The target is a bacterial glutathione peroxidase, or possibly one domain of it.

Target sequence: MSEEQKNDLPPDHLSVNPRSEHFNAEVLQRGVGIKFKDRVRTDIEEYSISEGWVRVQAGKTVDRKGQPLTIKLTGPVEAWYEDLGDNPPVAKKEG

Starting minibinder sequence: MSLREARAAVRMYRAVIRRTRSRAVARMYQYMLANLIEENRSPAVRRILADGRREFLRMYRAMQ

Predicted starting complex, target first:
Amino acid sequence: MSEEQKNDLPPDHLSVNPRSEHFNAEVLQRGVGIKFKDRVRTDIEEYSISEGWVRVQAGKTVDRKGQPLTIKLTGPVEAWYEDLGDNPPVAKKEG
Amino acid sequence: MSLREARAAVRMYRAVIRRTRSRAVARMYQYMLANLIEENRSPAVRRILADGRREFLRMYRAMQ
């Protein structure tokens, strides 16, 4: 039996860092829109919907070690796939 | 990794940053390139990858 809603909703926890347990290239290739505290953000590198946080870039450059600086921000998170048209299903915390 | 593979990786990263409108995808490739440099100890491979990262970062900043 297939769960069609999982194909239409991004995962609860997602990271762009390939060394993260929550990295998923196929999900990222679809494009994931993210709203944090009711604002659409394009600088989010990791999120957890159930835990209610994101990690964002802490600047425009990487450090000399090549790793981005990030900050963790707590608040409500919503996500959707960008390849599903005008009104995609939205993943968000329930309850 | 081989020198051929390092050059191919840089070519692919360049193509990605030229075509993508997604900062998330671009950021994913930033991490991939940084990780490749860390993982490879050959000076020649590291030079190719580091040069590629420098070009990639310049193009990434221009997306802003």
């Amino acid at each position: 039996m297939s769960e069609e809603q999982k194909n239409d909703l991004p995962p609860d926890h997602l990271s762009v860092n390939p060394r993260s347990e929550h990295f998923n290239a196929e999900v990222l290739q679809r494009g994931v829109g993210i709203k944090f505290k009711d604002r659409v953000r394009t600088d989010i590198e990791e999120y957890s919907i159930s835990e209610g946080w994101v990690r964002v870039q802490a600047g425009k450059t990487v450090d000399r070690k090549g790793q981005p600086l990030t900050i963790k921000l707590t608040g409500p998170v919503e996500a959707w796939y960008e390849d599903l048209g005008d009104n995609p299903p939205v993943a968000k915390k329930e309850g | 990794m081989s020198l051929r593979e390092a050059r191919a990786a840089v070519r692919m990263y360049r193509a990605v940053i030229r075509r993508t409108r997604s900062r998330a995808v671009a950021r994913m490739y930033q991490y991939m390139l940084a990780n490749l440099i860390e993982e490879n100890r050959s000076p020649a491979v590291r030079r190719i990858l580091a040069d590629g990262r420098r070009e990639f970062l310049r193009m990434y900043r221009a997306m802003q």

All structures here are computer models, and every effect on binding is predicted from them rather than measured.

## Round 1: R27W

The binder's Arg27, on helix 2, forms a salt bridge with the target's Glu45 and lies against Val16, Gln57 and Pro68. With R27W, predicted binding deteriorates relative to the parent, meaning the best design so far, here the starting sequence. The variant cannot be placed reliably, so losing the charge pair is only a plausible cause.

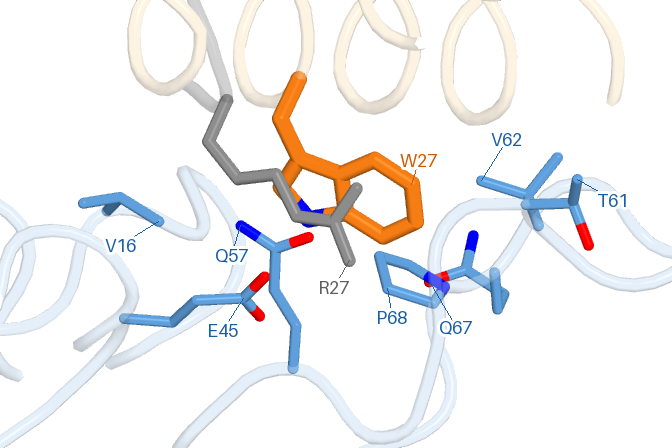
R27W overlaid on the parent's pose, with the old side chain gray, the new one orange, and target residues, including Val16, Glu45 and Pro68, blue. These views use one predicted model apiece and draw its polar contacts as dashes; the text follows the consensus of the predictions, so the two can differ.

## Round 2: R27Y

R27Y replaces the same salt-bridging arginine with a smaller aromatic residue. This variant is predicted to bind more loosely than the parent. Its placement is also uncertain, but tyrosine's hydroxyl presumably cannot stand in for arginine's charged tip.

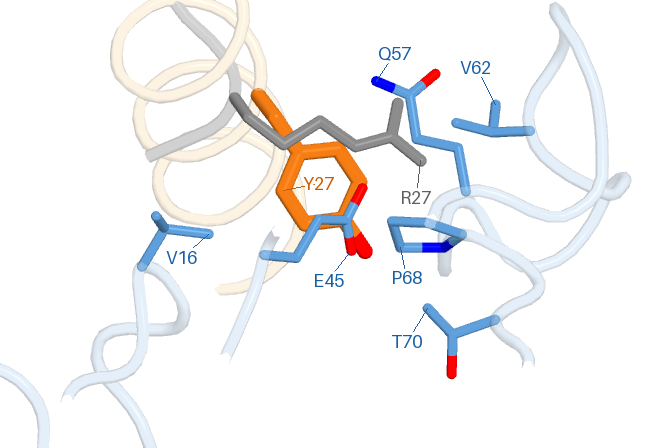
R27Y overlaid on the parent's pose, near target Val16, Glu45 and Gln57.

## Round 3: R23S

R23S shortens a helix 2 side chain that touches and hydrogen-bonds to target Thr42. Predicted affinity is roughly maintained, and the parent stays. Serine still touches Thr42 without that bond, while binder Arg27 leaves target Pro68 and bonds to Gln57 and the Thr42 backbone, perhaps compensating.

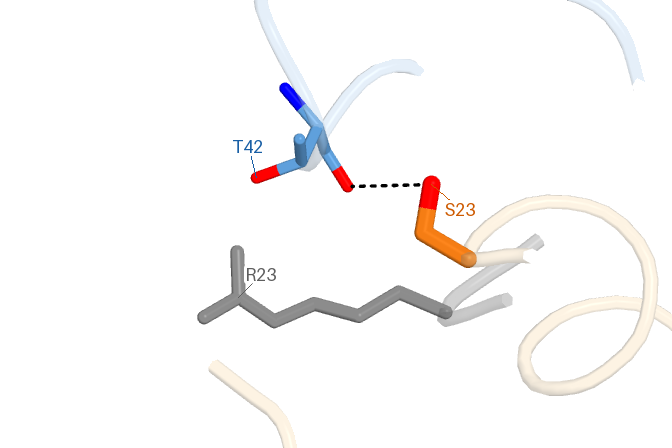
R23S beside target Thr42.

## Round 4: E38R

E38R reverses the charge of a helix 2 residue paired with target Arg19. The computed outcome is negative for binding. No dependable pose emerges, though replacing a salt bridge with neighboring positive charges would likely cause repulsion.

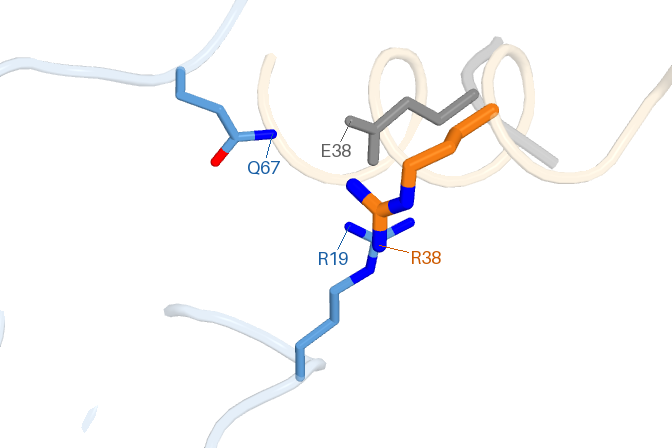
E38R overlaid on the parent's pose, near target Arg19 and Gln67.

## Round 5: R27N

R27N puts a short, neutral amide where arginine reaches target Glu45. Modelled binding deteriorates against the parent. The geometry is unresolved, but asparagine probably lacks both the reach and the charge this site favors.

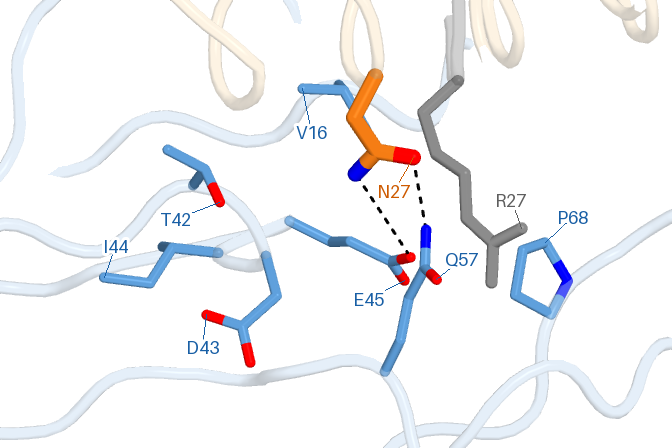
R27N with target residues including Val16, Glu45 and Gln57.

## Round 6: A24M

A24M lengthens a helix 2 residue that only grazes target Val16. The variant is predicted to bind far more tightly and becomes the parent. Methionine nestles against target Val16, Leu28 and Ile34, and binder Val25 also meets Leu28. The flexible, nonpolar chain likely covers a hydrophobic patch that alanine is too short to shield from water.

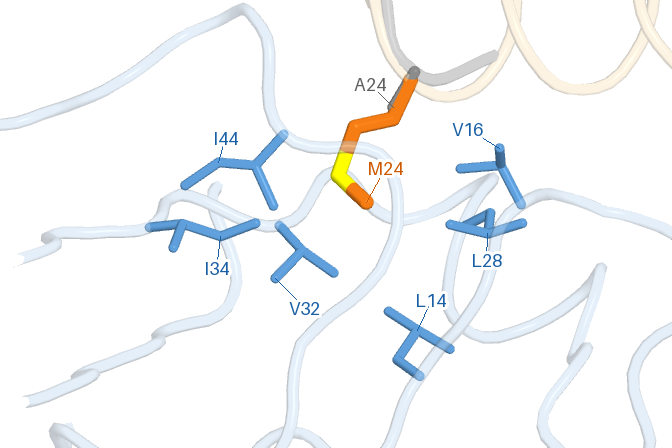
A24M among target residues including Val16, Leu28 and Ile34.

## Round 7: R23D

In this parent, binder Arg23 hydrogen-bonds to the backbone of target Thr42. Following R23D, predicted affinity decreases. Aspartate touches Thr42 without bonding, and binder Arg27 trades its packing against target Gln57 and Pro68 for a hydrogen bond to Gln57. Since serine is tolerated in the earlier parent, the trouble may be negative charge near the target's acidic Asp43 and Glu45.

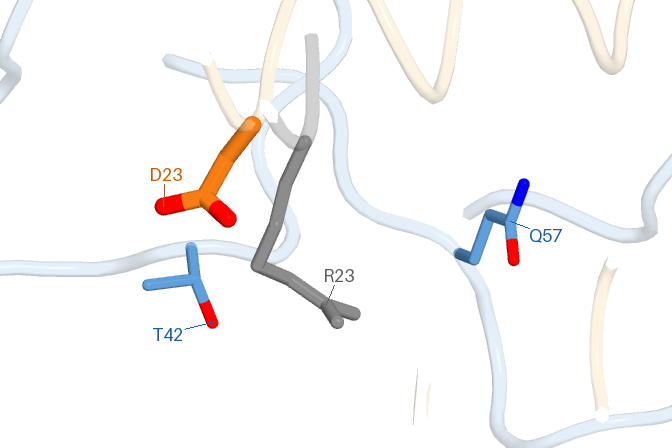
R23D with target Thr42 and Gln57.

## Round 8: Q30F

Q30F replaces a helix 2 glutamine that brushes target Pro68. The computed outcome is strongly negative for binding. Phenylalanine rests against Pro68, while binder Met28 loses touch with target Val16. These small shifts do not explain so large a decline.

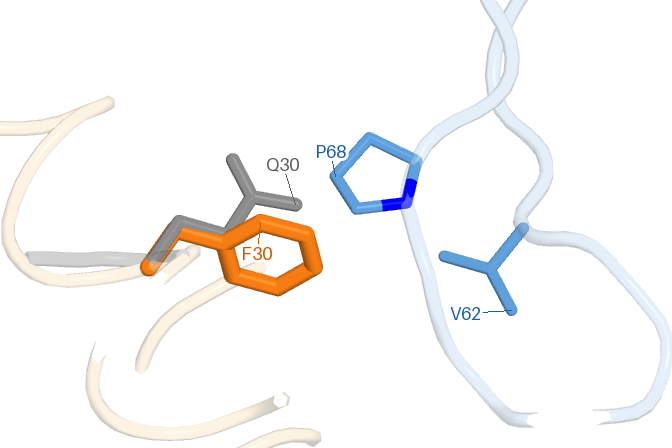
Q30F near target Val62 and Pro68.

## Round 9: L57R

L57R alters a helix 3 leucine with no lasting target contact. Predicted binding improves greatly, and the edit joins A24M in the parent. Binder Arg57 and Arg53 hydrogen-bond to the backbones of target Gly66 and Lys65, respectively, and binder Arg23 gains a bond to target Thr42. Arginine is a long hydrogen-bond donor suited to exposed loop carbonyls, and this anchoring probably outweighs some lost packing along helix 2.

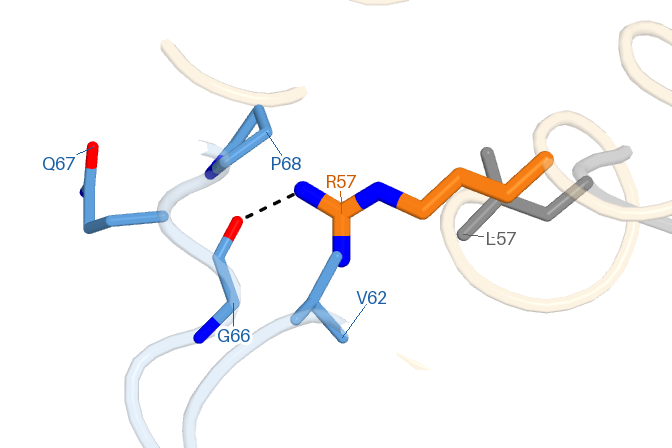
L57R near target Val62, Gly66, Gln67 and Pro68.

## Round 10: R27W

R27W returns in the updated parent, where arginine still touches target Val16 and pairs with Glu45. The prediction is looser binding. Tryptophan hydrogen-bonds to Glu45 and contacts Gln57, but the salt bridge disappears, along with the hydrogen bonds gained in round 9. Added packing elsewhere apparently cannot repay those losses.

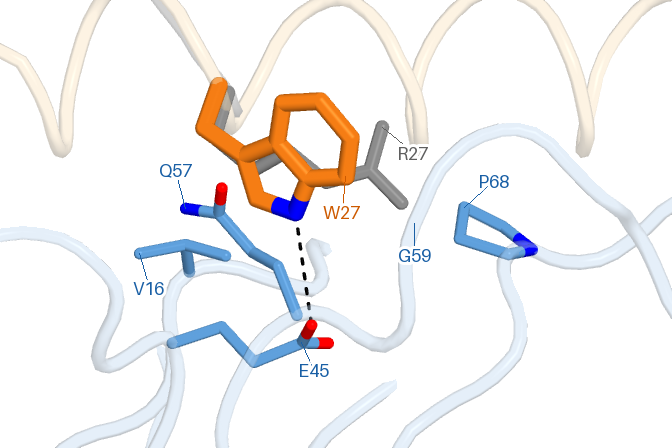
R27W with target residues including Val16, Glu45 and Gln57.

## Round 11: R27K

R27K exchanges the arginine facing target Val16 and Glu45 for another positive residue. Modelled affinity decreases sharply. Lysine keeps the salt bridge and packing and bonds to target Gln57, yet binder Arg23 and Arg53 lose hydrogen bonds to target Thr42 and Lys65. Charge alone seems insufficient: arginine's broad, flat tip may support the surrounding geometry, though the size of the drop remains unexplained.

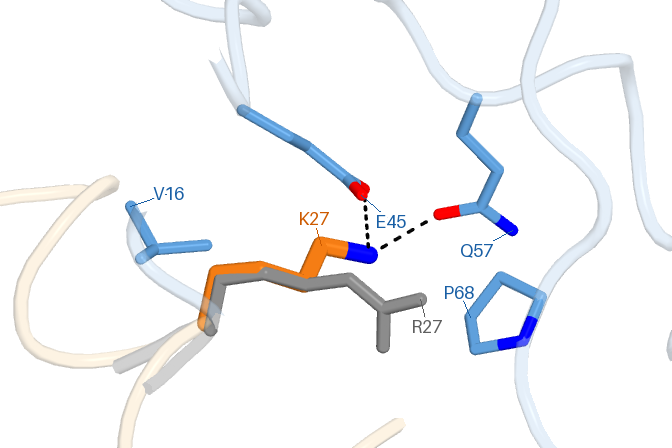
R27K with target Val16, Glu45, Gln57 and Pro68.

## Round 12: N35A

N35A trims a helix 2 asparagine that touches and hydrogen-bonds to target Arg19. The computed outcome is about flat for binding, so asparagine stays. Alanine scarcely reaches Arg19, and binder Glu39 loses its salt bridge there. Those interactions may be worth little because water can replace them.

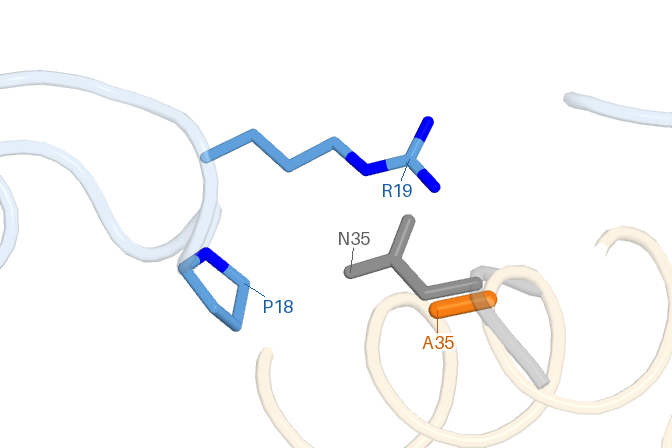
N35A beside target Pro18 and Arg19.

## Round 13: M28F

M28F places a ring on helix 2 where methionine meets target Phe23. Relative to the parent, predicted binding deteriorates severely. Phenylalanine contacts target Val16, Phe23 and Leu28, but binder Arg23 and Glu39 lose polar links, and binder Arg53 switches backbone partners. A rigid ring may shift the whole interface where methionine can bend to fit.

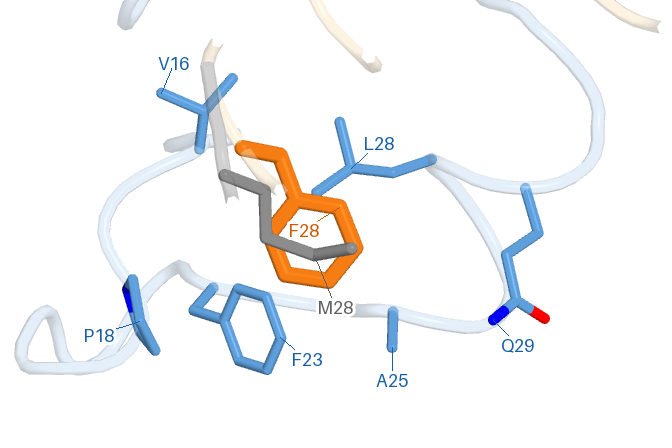
M28F among target residues including Val16, Phe23 and Leu28.

## Round 14: V16D

V16D changes the binder's own Val16, on helix 1, which has no persistent target contact. The variant is predicted to bind more tightly, and the edit is carried forward. Aspartate hydrogen-bonds to target Gln29, which binder Thr20 now touches too, while binder Met28 and Tyr31 gain packing. Pairing a carboxylate with glutamine's amide likely draws helix 1 into the interface, offsetting the loss of binder Arg57's bond to target Gly66.

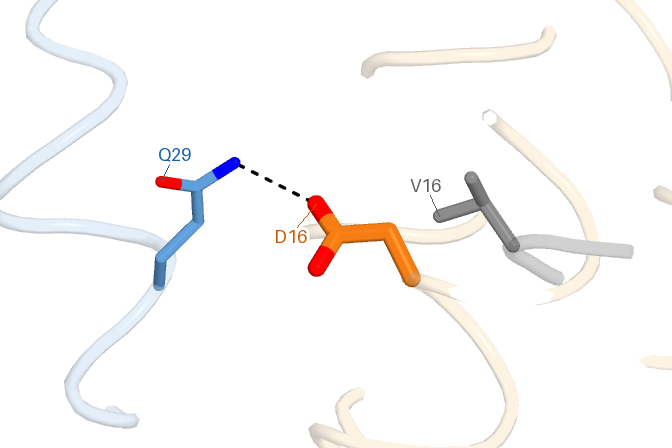
V16D beside target Gln29.

## Round 15: Y31D

The binder's Tyr31, on helix 2, lies across target Val16, Asn17, Pro18 and Gln67 and hydrogen-bonds to Glu45. Following Y31D, predicted affinity falls steeply. Aspartate retains only the Pro18 contact. The likely costs are losing the ring's broad surface and replacing a hydrogen-bond donor with a negative charge near Glu45.

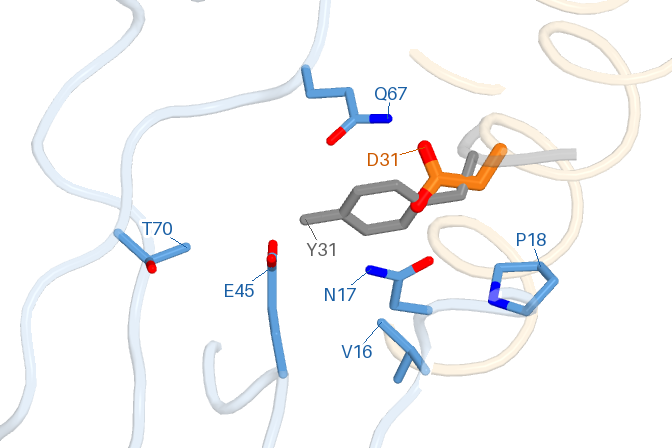
Y31D with target residues including Val16, Pro18 and Glu45.

## Round 16: N35F

N35F swaps the asparagine bonded to target Arg19 for a nonpolar ring. Computed binding is essentially level with the parent, which is retained. Phenylalanine leans on target Asn17, Pro18 and Arg19, so extra packing may balance the missing hydrogen bond, or neither may matter much.

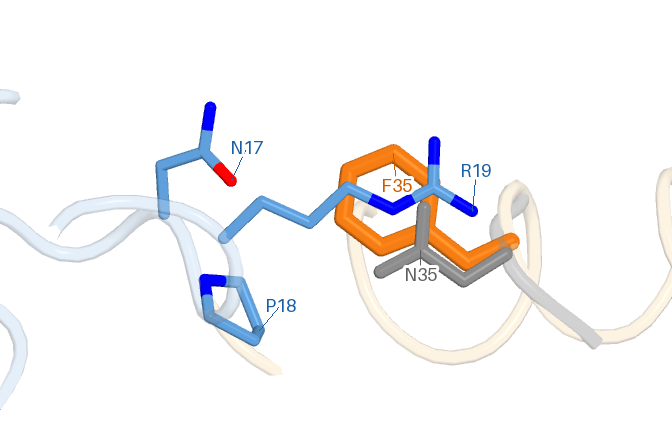
N35F with target Asn17, Pro18 and Arg19.

## Round 17: N35Y

N35Y puts a hydroxyl-bearing ring at that same site beside target Arg19. Predicted binding persists about unchanged, and the edit is not kept. Tyrosine hydrogen-bonds to target Asn17 and touches Pro18 and Arg19, while binder Glu39 loses its salt bridge. With small, polar and aromatic residues faring alike, position 35 appears permissive.

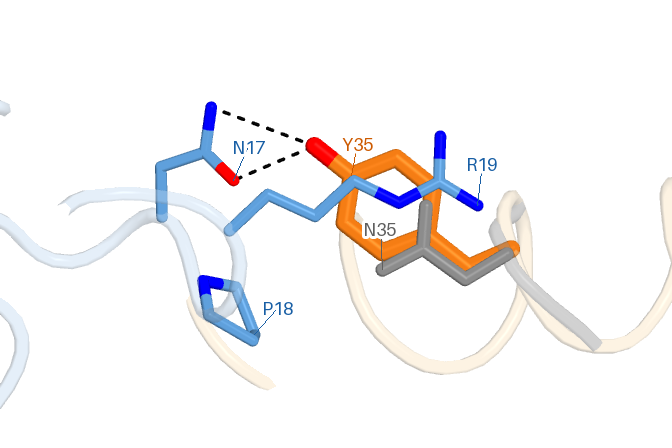
N35Y with target Asn17, Pro18 and Arg19.

## Round 18: Y60H

Y60H shrinks a helix 3 ring that skims target Thr42, Asp43 and Gln57. The variant is expected to bind more loosely than the parent. Histidine makes no stable target contact, binder Arg23 loses a bond to Thr42, and binder Arg27 loses packing against target Val16 and Glu45. Tyrosine may therefore help indirectly, by bracing those arginines.

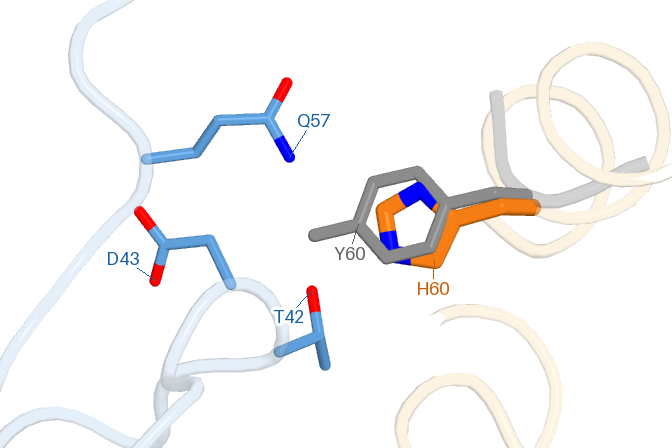
Y60H near target Thr42, Asp43 and Gln57.

## What this target wants

The best design is the round 14 variant, carrying A24M, L57R and V16D. It is predicted to bind far better than the start, and its interface is modelled with confidence.

Final sequence: MSLREARAAVRMYRADIRRTRSRMVARMYQYMLANLIEENRSPAVRRILADGRREFRRMYRAMQ

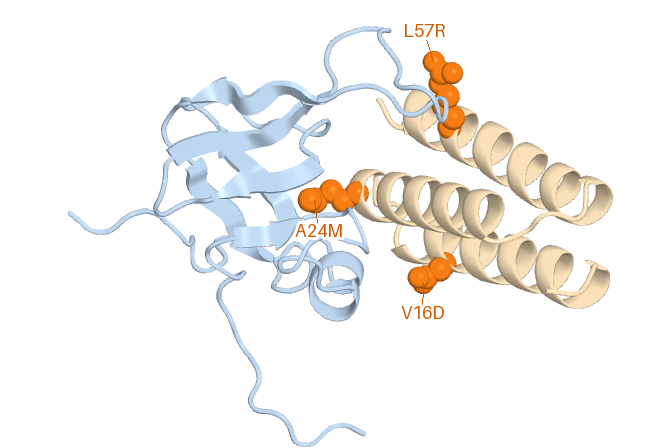
The whole final complex, with the target pale blue, the binder pale orange, and the V16D, A24M and L57R side chains as orange spheres.

The predictions favor an interface carried by the binder's helix 2. Flexible, nonpolar methionines at positions 24 and 28 cover the target's patch around Val16, Phe23, Leu28 and Ile34. Arginine at 27 and tyrosine at 31 engage target Glu45, while glutamate at 38 pairs with target Arg19.

On the flanking helices, they favor aspartate at 16 to accept a hydrogen bond from target Gln29, tyrosine at 60 as a likely brace, and arginine at 57 near the target's Lys65–Gly66 loop, although binder Arg53 makes the backbone bonds there in the final model. Binder position 35 accepts varied side chains, and 23 tolerates serine in the starting design.

The predictions disfavor replacing binder Arg27, even with lysine, and argue against aspartate at 23 or 31, arginine at 38, histidine at 60, and phenylalanine at 28 or 30, even where the new side chain gains contacts of its own.